# Minibinder variants against a PHD-type zinc finger protein

The target was the zinc finger PHD-type domain-containing protein of Heracleum sosnowskyi.

Target sequence: MCGDNSRWFKHNVPYFGTIKTFCTDCVIHLHANSLCPSCFSVHENPDNLINSKIVVSCLRCYSSSHVSCIGSHPNAPYLCVMCLNQNSPLLVLGDSNGGKVVDKKAASIFLAACKISANSIKKAAIAAKVEMEVKAKEATDARKLAIKAVEHVEHLGNIESTEQ

Starting binder: MKELTDEEILKIIEERASPEMQKIIKQLVDQGYSLKEIATAFGDLSADDKKKGHPNVEFVEKKN

Co-folded model of the target and the binder:
């Protein structure tokens, strides 16, 4: 799914009814419409931002960049910094004798992917719980109908017996 | 997160996170991120306190 050079972390993300793992860069790219590529802030309600004056949408990945982050509202179709730099990895960690070094940019990218992963897993878990509750109610309703059908047959048999 | 204290979050991190991930988390704390923000790396910890699941994110060695 992802290039090997980008993998320091694997994030769990729901994908077509299963949980799959993706590197940080892949999570960001798959969910580009949920964030600002300039600051990596994750938008709470990205659909509400499409018509907003505070963001501009990328022509290619449909990310919503804050006008304040890019400095001005562009006069032409906009390509975000992530699409302009598509040949470069997003998450880059430094090295030291004590392990991997996470600078401010890397921290923002990493935490954005974590928030996206957690939000998508939470949404999937809620959807699964709702589906389980619907199936349980359907089973309960079917059992109640079957019990009532058995009781009705028994009642008819009792009436037939007493009429004799 | 409203159900978990910072101490409880730190215990879960120590219990579930690899040593390398713990080093990364310490750097995030040093940069001023709250433990609530960092706990997003492990998902909704308040939803399943009794089930020890895998974290939503794990550190892996970079391949060349």
């Amino acid at each position: 799914m992802c290039g090997d050079n980008s993998r320091w972390f694997k994030h769990n993300v729901p994908y077509f009814g299963t949980i799959k793992t993706f590197c940080t860069d892949c999570v960001i790219h798959l969910h580009a419409n949920s964030l600002c590529p300039s600051c990596f802030s994750v938008h709470e309600n990205p659909d509400n931002l499409i018509n907003s004056k505070i963001v501009v949408s990328c022509l290619r990945c449909y990310s919503s960049s804050h006008v304040s982050c890019i400095g001005s509202h562009p006069n032409a179709p906009y390509l975000c910094v992530m699409c302009l730099n598509q040949n470069s990895p997003l998450l880059v960690l430094g090295d030291s004798n004590g392990g991997k070094v996470v600078d401010k940019k890397a921290a923002s990218i990493f935490l954005a992917a974590c928030k996206i992963s957690a939000n998508s897993i939470k949404k999937a878990a809620i959807a699964a719980k709702v589906e389980m509750e619907v199936k349980a109610k359907e089973a309960t309703d079917a059992r109640k109908l079957a019990i009532k059908a058995v009781e009705h047959v028994e009642h008819l048999g009792n009436i037939e017996s007493t009429e004799q | 997160m409203k159900e978990l204290t910072d101490e409880e979050i730190l215990k879960i991190i120590e219990e579930r996170a690899s040593p390398e991930m713990q080093k990364i988390i310490k750097q995030l704390v040093d940069q001023g991120y709250s433990l609530k923000e960092i706990a997003t790396a492990f998902g909704d910890l308040s939803a399943d306190d009794k089930k020890k699941g895998h974290p939503n994110v794990e550190f892996v060695e970079k391949k060349n």

All structures and binding effects described here were computed rather than measured, so however reasonable they look, they remain predictions.

## 1. K23L/N56E

K23L/N56E came out far behind the starting design in the prediction. Binder N56 had made a backbone hydrogen bond with target N12 and rested against I121, whereas glutamate only grazed the target. Binder L23 reached target K100, but the pose shifted and binder Q27 lost its hydrogen bonds to the backbone of target K100 and V102. Either mutation could have been responsible.

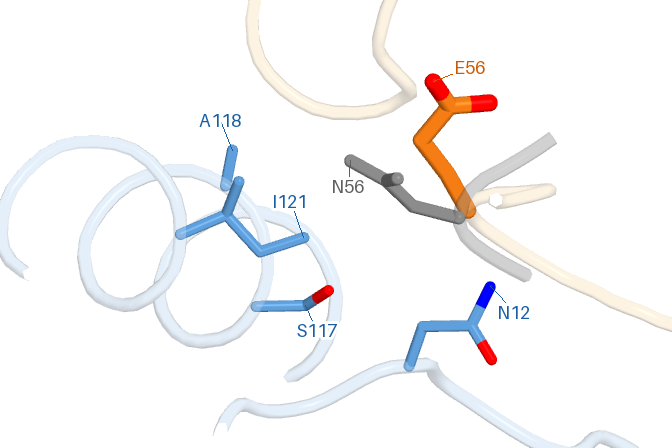
N56E with target N12, S117, A118 and I121, with the old side chain gray, the new one orange and target residues blue, as in all close-ups. Only one of the repeated predictions is pictured each time, with dashes for its possible hydrogen bonds; only those that persist from model to model count as bonds in the text.

## 2. Y33F/E58T

Y33F/E58T finished level with the starting design, which remained the parent. Phenylalanine kept the ring's contacts with target A107 and L111 and added K104, suggesting that the hydroxyl was dispensable. Binder T58 preserved the strand pairing with target K10, which ran through backbone atoms.

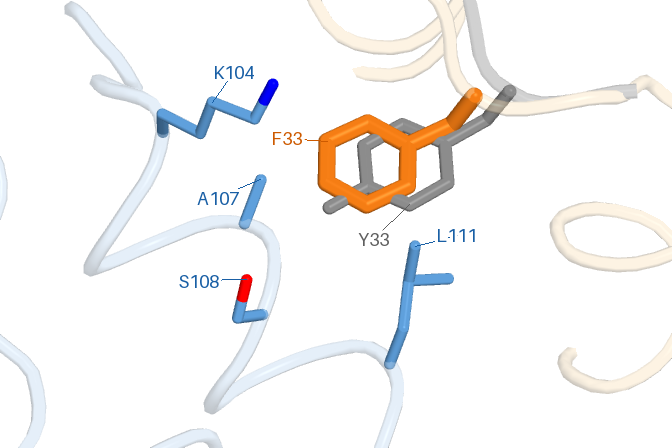
Y33F with target K104, A107, S108 and L111.

## 3. Q27I

The prediction put Q27I behind the parent. Glutamine had hydrogen-bonded to the backbone of target K100 and V102. Isoleucine, with no polar side-chain group, lay against target V102, K104 and A107 in a shifted pose. These contacts apparently could not replace the amide's bonds.

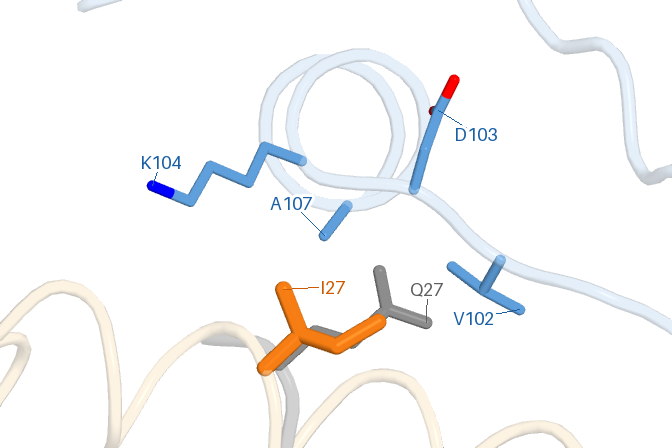
Q27I with target V102, D103, K104 and A107, with the old binder laid onto the new pose.

## 4. A17Y

A17Y came out ahead and became the parent. Neither residue at this loop position had a steady target contact. Elsewhere, binder A41 traded target C114 for contact and a backbone hydrogen bond with K115, and binder F42 met target F110. The benefit was presumably indirect, by a route the contacts did not reveal.

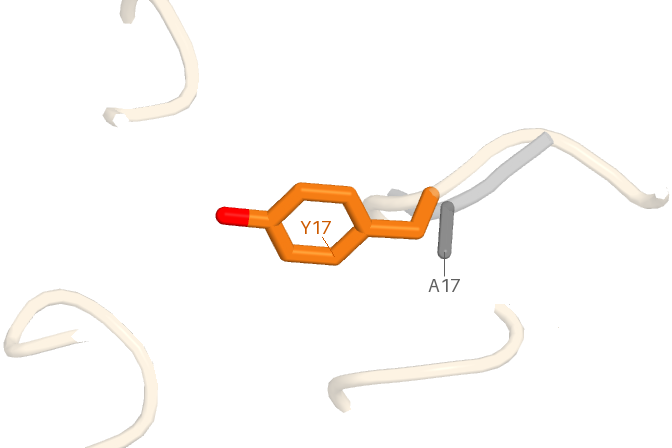
A17Y, with no target residue close enough to draw.

## 5. Q27L/V57A

With Q27L/V57A, the design fell far behind. Binder V57, on the strand, had nestled among target F9, H11, F110 and C114, but the smaller alanine reached only H11 and F110. Leucine at 27 gave up glutamine's hydrogen bonds, and the pose moved. Both the thinner hydrophobic packing and the missing polar anchor may have contributed.

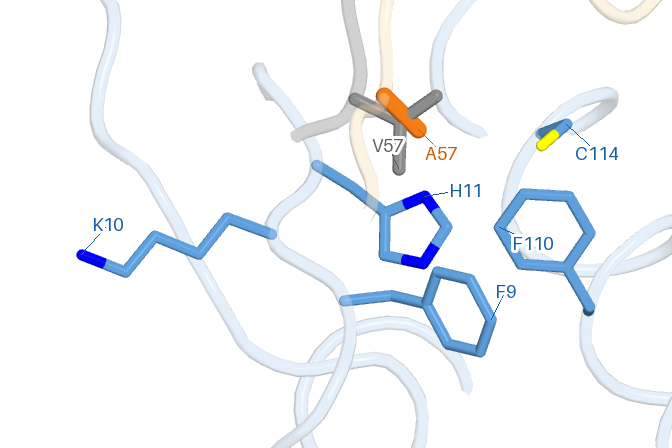
V57A with target F9, K10, H11, F110 and C114.

## 6. T40S/F42L

T40S/F42L moved ahead in the prediction, and both helix 3 mutations were carried forward. Binder F42 had leaned on target F110 and C114, while leucine only brushed C114 and A118. Binder S40 made faint contact with target A118, and binder A41 lost its hydrogen bond to target K115. These lighter contacts did not explain the gain, and neither mutation was tested alone.

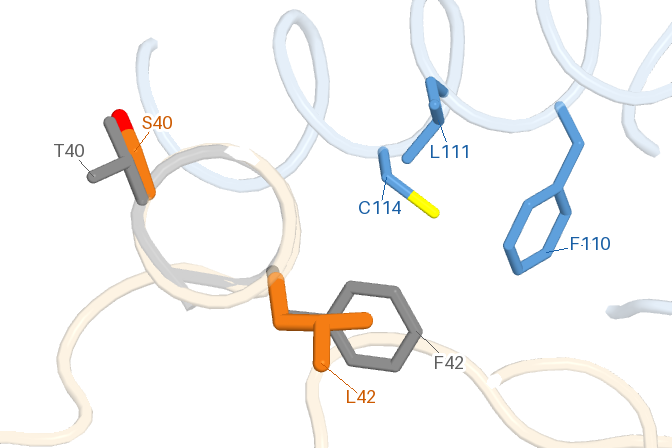
T40S/F42L with target F110, L111 and C114.

## 7. Q31L/I38V

Q31L/I38V roughly tied with the new parent. On helix 2, L31 exchanged glutamine's hydrogen bond to the target V102 backbone for packing along V102, D103 and K104, seemingly an even trade. Binder position 38 had no steady target contact with either side chain.

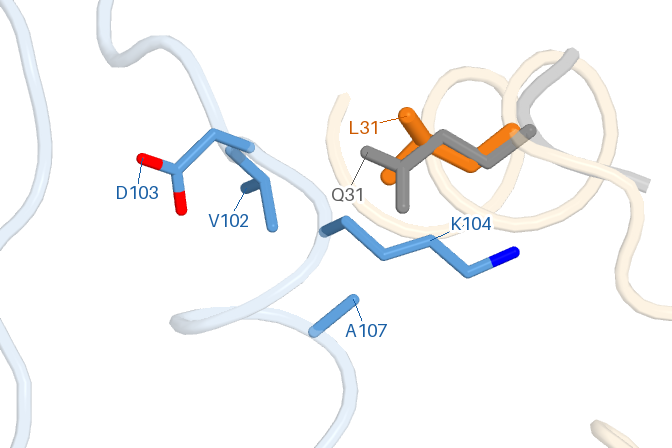
Q31L with target V102, D103, K104 and A107.

## 8. K23N

K23N left the prediction essentially unchanged. The helix 2 lysine had only skimmed target G98, and asparagine skimmed G98 and K100. So peripheral a position probably had little use for the positive charge.

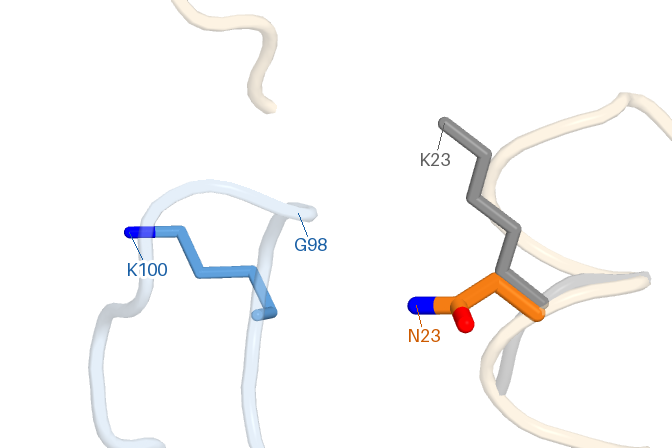
K23N with target G98 and K100.

## 9. Q31L

On its own, Q31L came out even with the parent. Leucine again lay along target V102, D103 and K104, this time with a hydrogen bond from its own backbone to K104. The added contacts may simply have offset the lost bond to target V102.

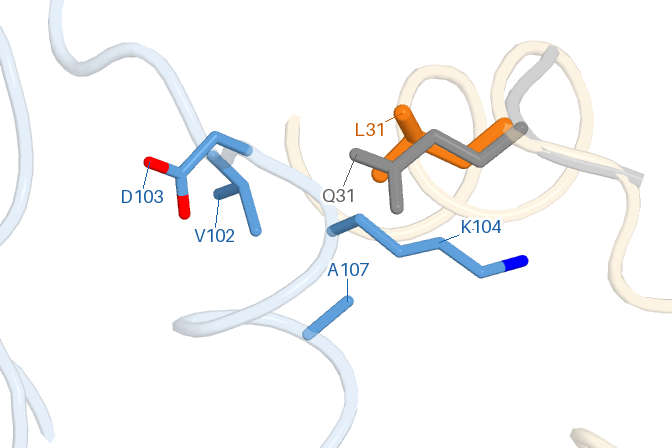
Q31L beside target V102, D103, K104 and A107.

## 10. A47E

A47E made no appreciable difference to the prediction. It added a negative charge to helix 4, but neither alanine nor glutamate held a steady contact with the target.

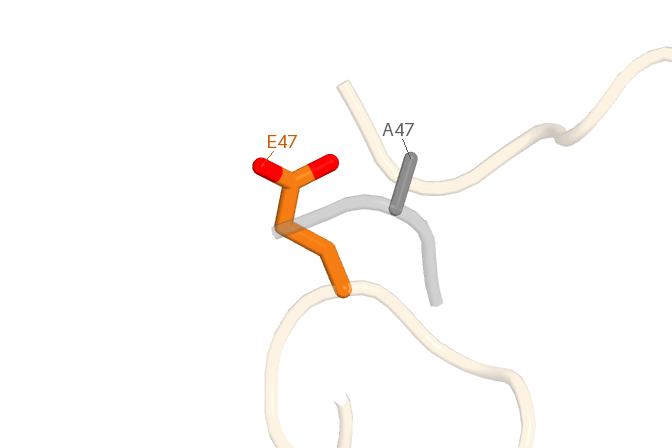
A47E, with no target residue near enough to show.

## 11. K23N/Q31L

Combining K23N/Q31L gave another tie. Binder N23 grazed target K100, L31 made its familiar contacts with target V102 through K104, and binder A41 slipped away from target K115. The pair behaved much as each mutation had alone.

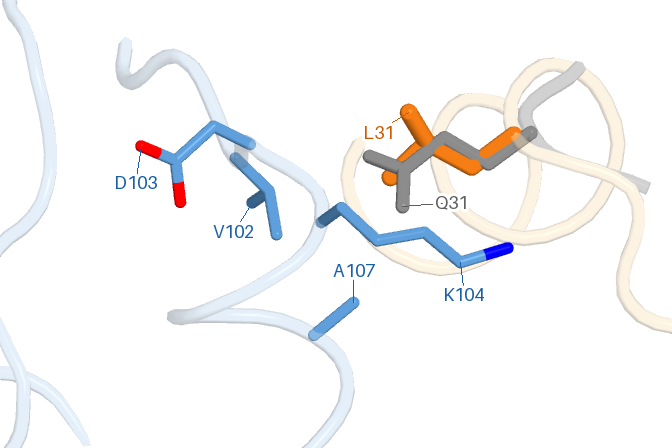
Q31L alongside target V102, D103, K104 and A107.

## 12. Q27W

Q27W ended up behind the parent. Tryptophan touched target K100 and V102 without reproducing glutamine's hydrogen bonds to their backbone. Binder I24 also lost target V102, and binder F59 lost target K100, perhaps through crowding by the large ring. As with isoleucine and leucine, the missing amide was a likely cost.

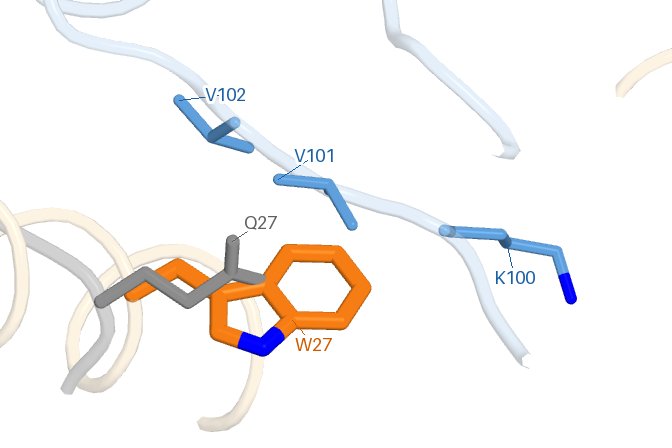
Q27W with target K100, V101 and V102.

## 13. K23N/I38V

K23N/I38V landed neither ahead nor behind. Binder N23 made only glancing contact with target G98 and K100, and V38, like the isoleucine before it, had no steady target partner. Binder Q27 lost contact with target V101 but kept its hydrogen bonds, suggesting that those mattered more.

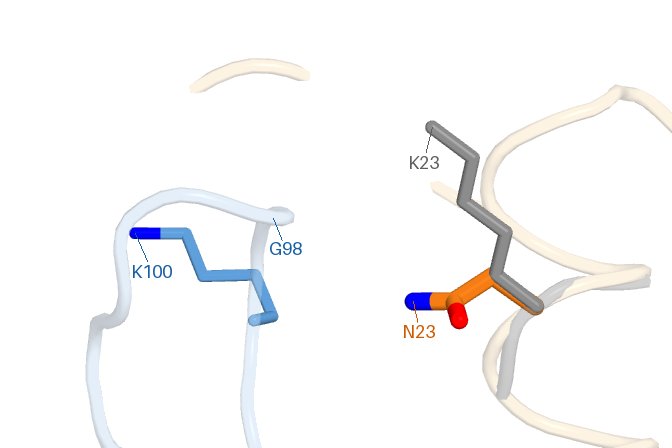
K23N beside target G98 and K100.

## 14. Q31L/A47E

Q31L/A47E came out ahead in the prediction and became the parent, although each mutation alone had been neutral. Binder L31 contacted target V102 through K104 as in variant 9, and E47 still had no steady target contact. However, nearby binder D49 formed a salt bridge with target K122, while binder P55 lost its hydrogen bond to target N12. Together the mutations may have settled helix 4 where that charge pair could form.

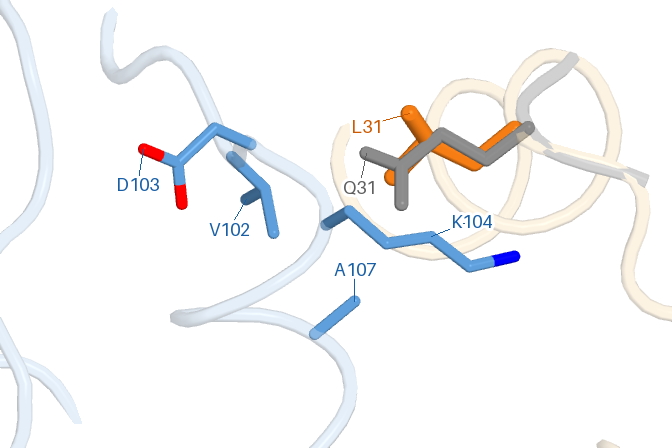
Q31L with target V102, D103, K104 and A107.

## 15. K23S

K23S kept pace with the new parent without replacing it. The short serine dropped lysine's faint contact with target G98, and binder Q27 lost its contact with target V101. As with asparagine, a small polar residue seemed acceptable here.

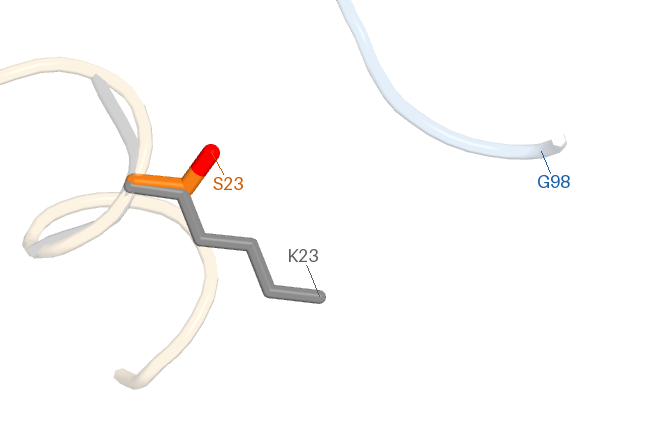
K23S with target G98.

## 16. L31F/A41V

The L31F/A41V variant came out behind. Both larger side chains reached further, F31 adding target A107 and V41 adding target C114. Yet position 31 lost its backbone hydrogen bond to target K104, binder Y33 lost target A107, and binder D49 parted from target K122. The extra bulk may have disturbed the fit, though the two mutations were not separated.

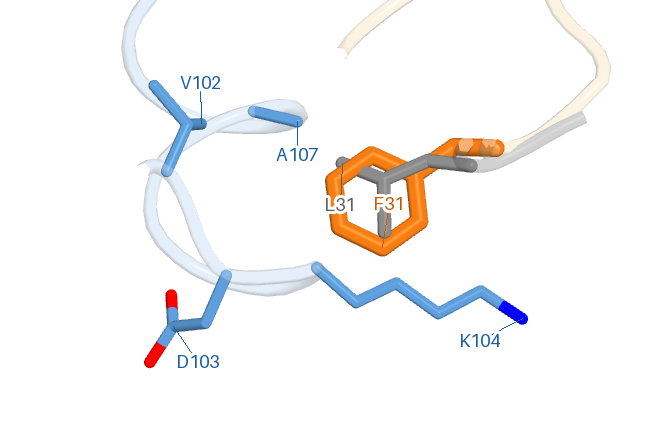
L31F with target V102, D103, K104 and A107.

## 17. L31Q/L42A

L31Q/L42A trailed the parent in the prediction. Restored Q31 regained its hydrogen bond to target V102 but gave up leucine's broader packing, while A42 brushed target C114 and A118 as leucine had. The salt bridge from binder D49 to target K122 disappeared, consistent with its needing both L31 and E47. Shortening residue 42 could also have loosened the binder's own core.

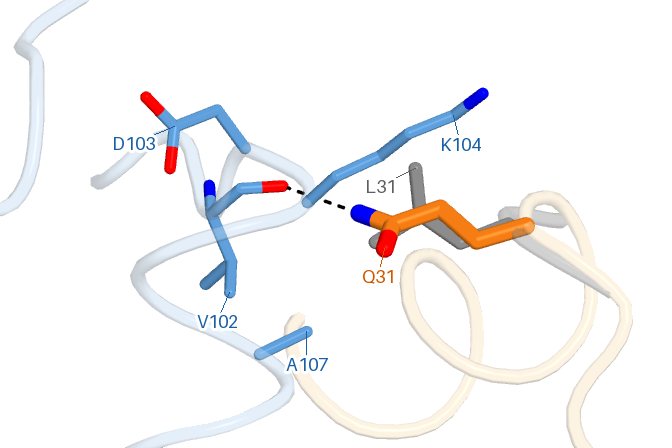
L31Q with target V102, D103, K104 and A107.

## 18. I24F

I24F dropped behind the parent. On helix 2, phenylalanine retained isoleucine's contacts with target F9 and V102 and added L93 and F110. Meanwhile binder L28 lost target L111, binder L31 lost its packing against target K104, and the salt bridge to target K122 broke. The ring apparently gained its contacts at the expense of the wider interface.

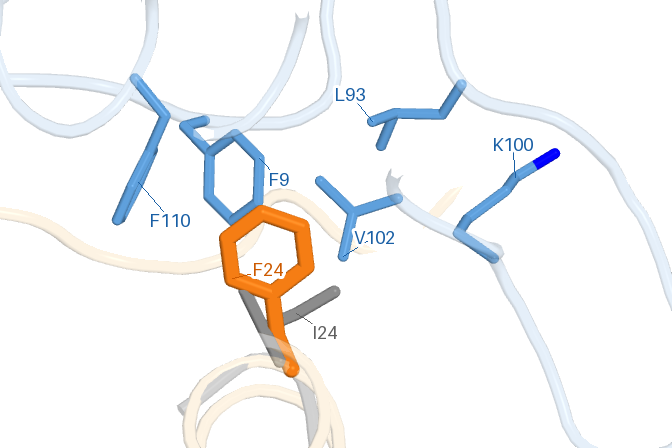
I24F with target F9, L93, K100, V102 and F110.

## 19. Y33H

Y33H came out about even and was not kept. Tyrosine had covered target K104, A107 and L111, whereas the smaller histidine touched only L111. Together with Y33F, this suggested that the loop position accepted different rings.

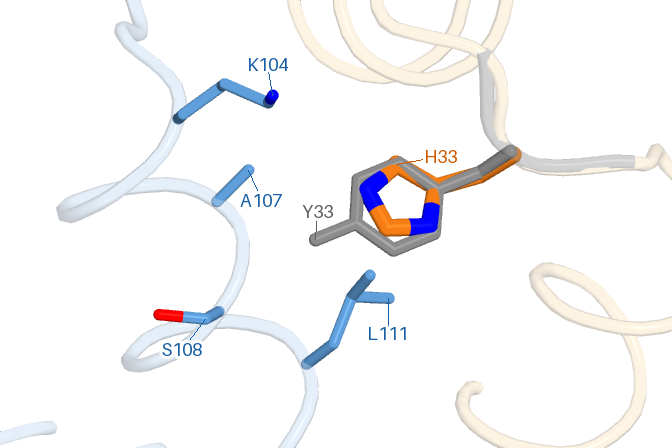
Y33H with target K104, A107, S108 and L111.

## The final design and what the predictions favored

The best design was variant 14, carrying A17Y/Q31L/T40S/F42L/A47E. It came out far ahead of the start, with a confidently predicted interface.

Final binder: MKELTDEEILKIIEERYSPEMQKIIKQLVDLGYSLKEIASALGDLSEDDKKKGHPNVEFVEKKN

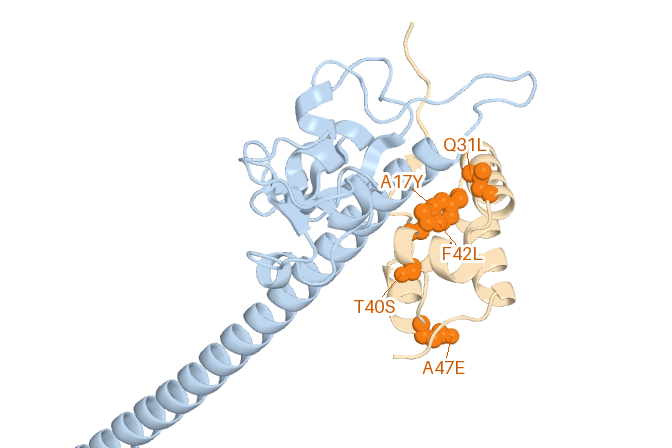
The final complex, with the target pale blue, the binder pale orange and side chains that differ from the start as orange spheres.

The predictions favored a binder that combined a helix with a paired strand. On helix 2, hydrophobic M21, I24 and L28 covered target F9, V102, A107, F110 and L111, while the amide of binder Q27 bonded to the target backbone. Binder N56, E58 and V60 paired through their backbones with target N12, K10 and W8, and binder V57 and F59 supplied nonpolar packing.

Leucine at binder position 31 was favored together with glutamate at 47, alongside a salt bridge from binder D49 to target K122. A17Y and T40S/F42L also helped despite little direct contact. Binder position 23 tolerated small polar residues, and 33 tolerated other rings.

The predictions argued against hydrophobic replacements for Q27 and against phenylalanine at 24. Paired mutations raised less certain warnings about glutamate at 56, alanine at 42 or 57, and extra bulk at 31 or 41. Added local contact did not pay when it cost the Q27 hydrogen bonds or the salt bridge.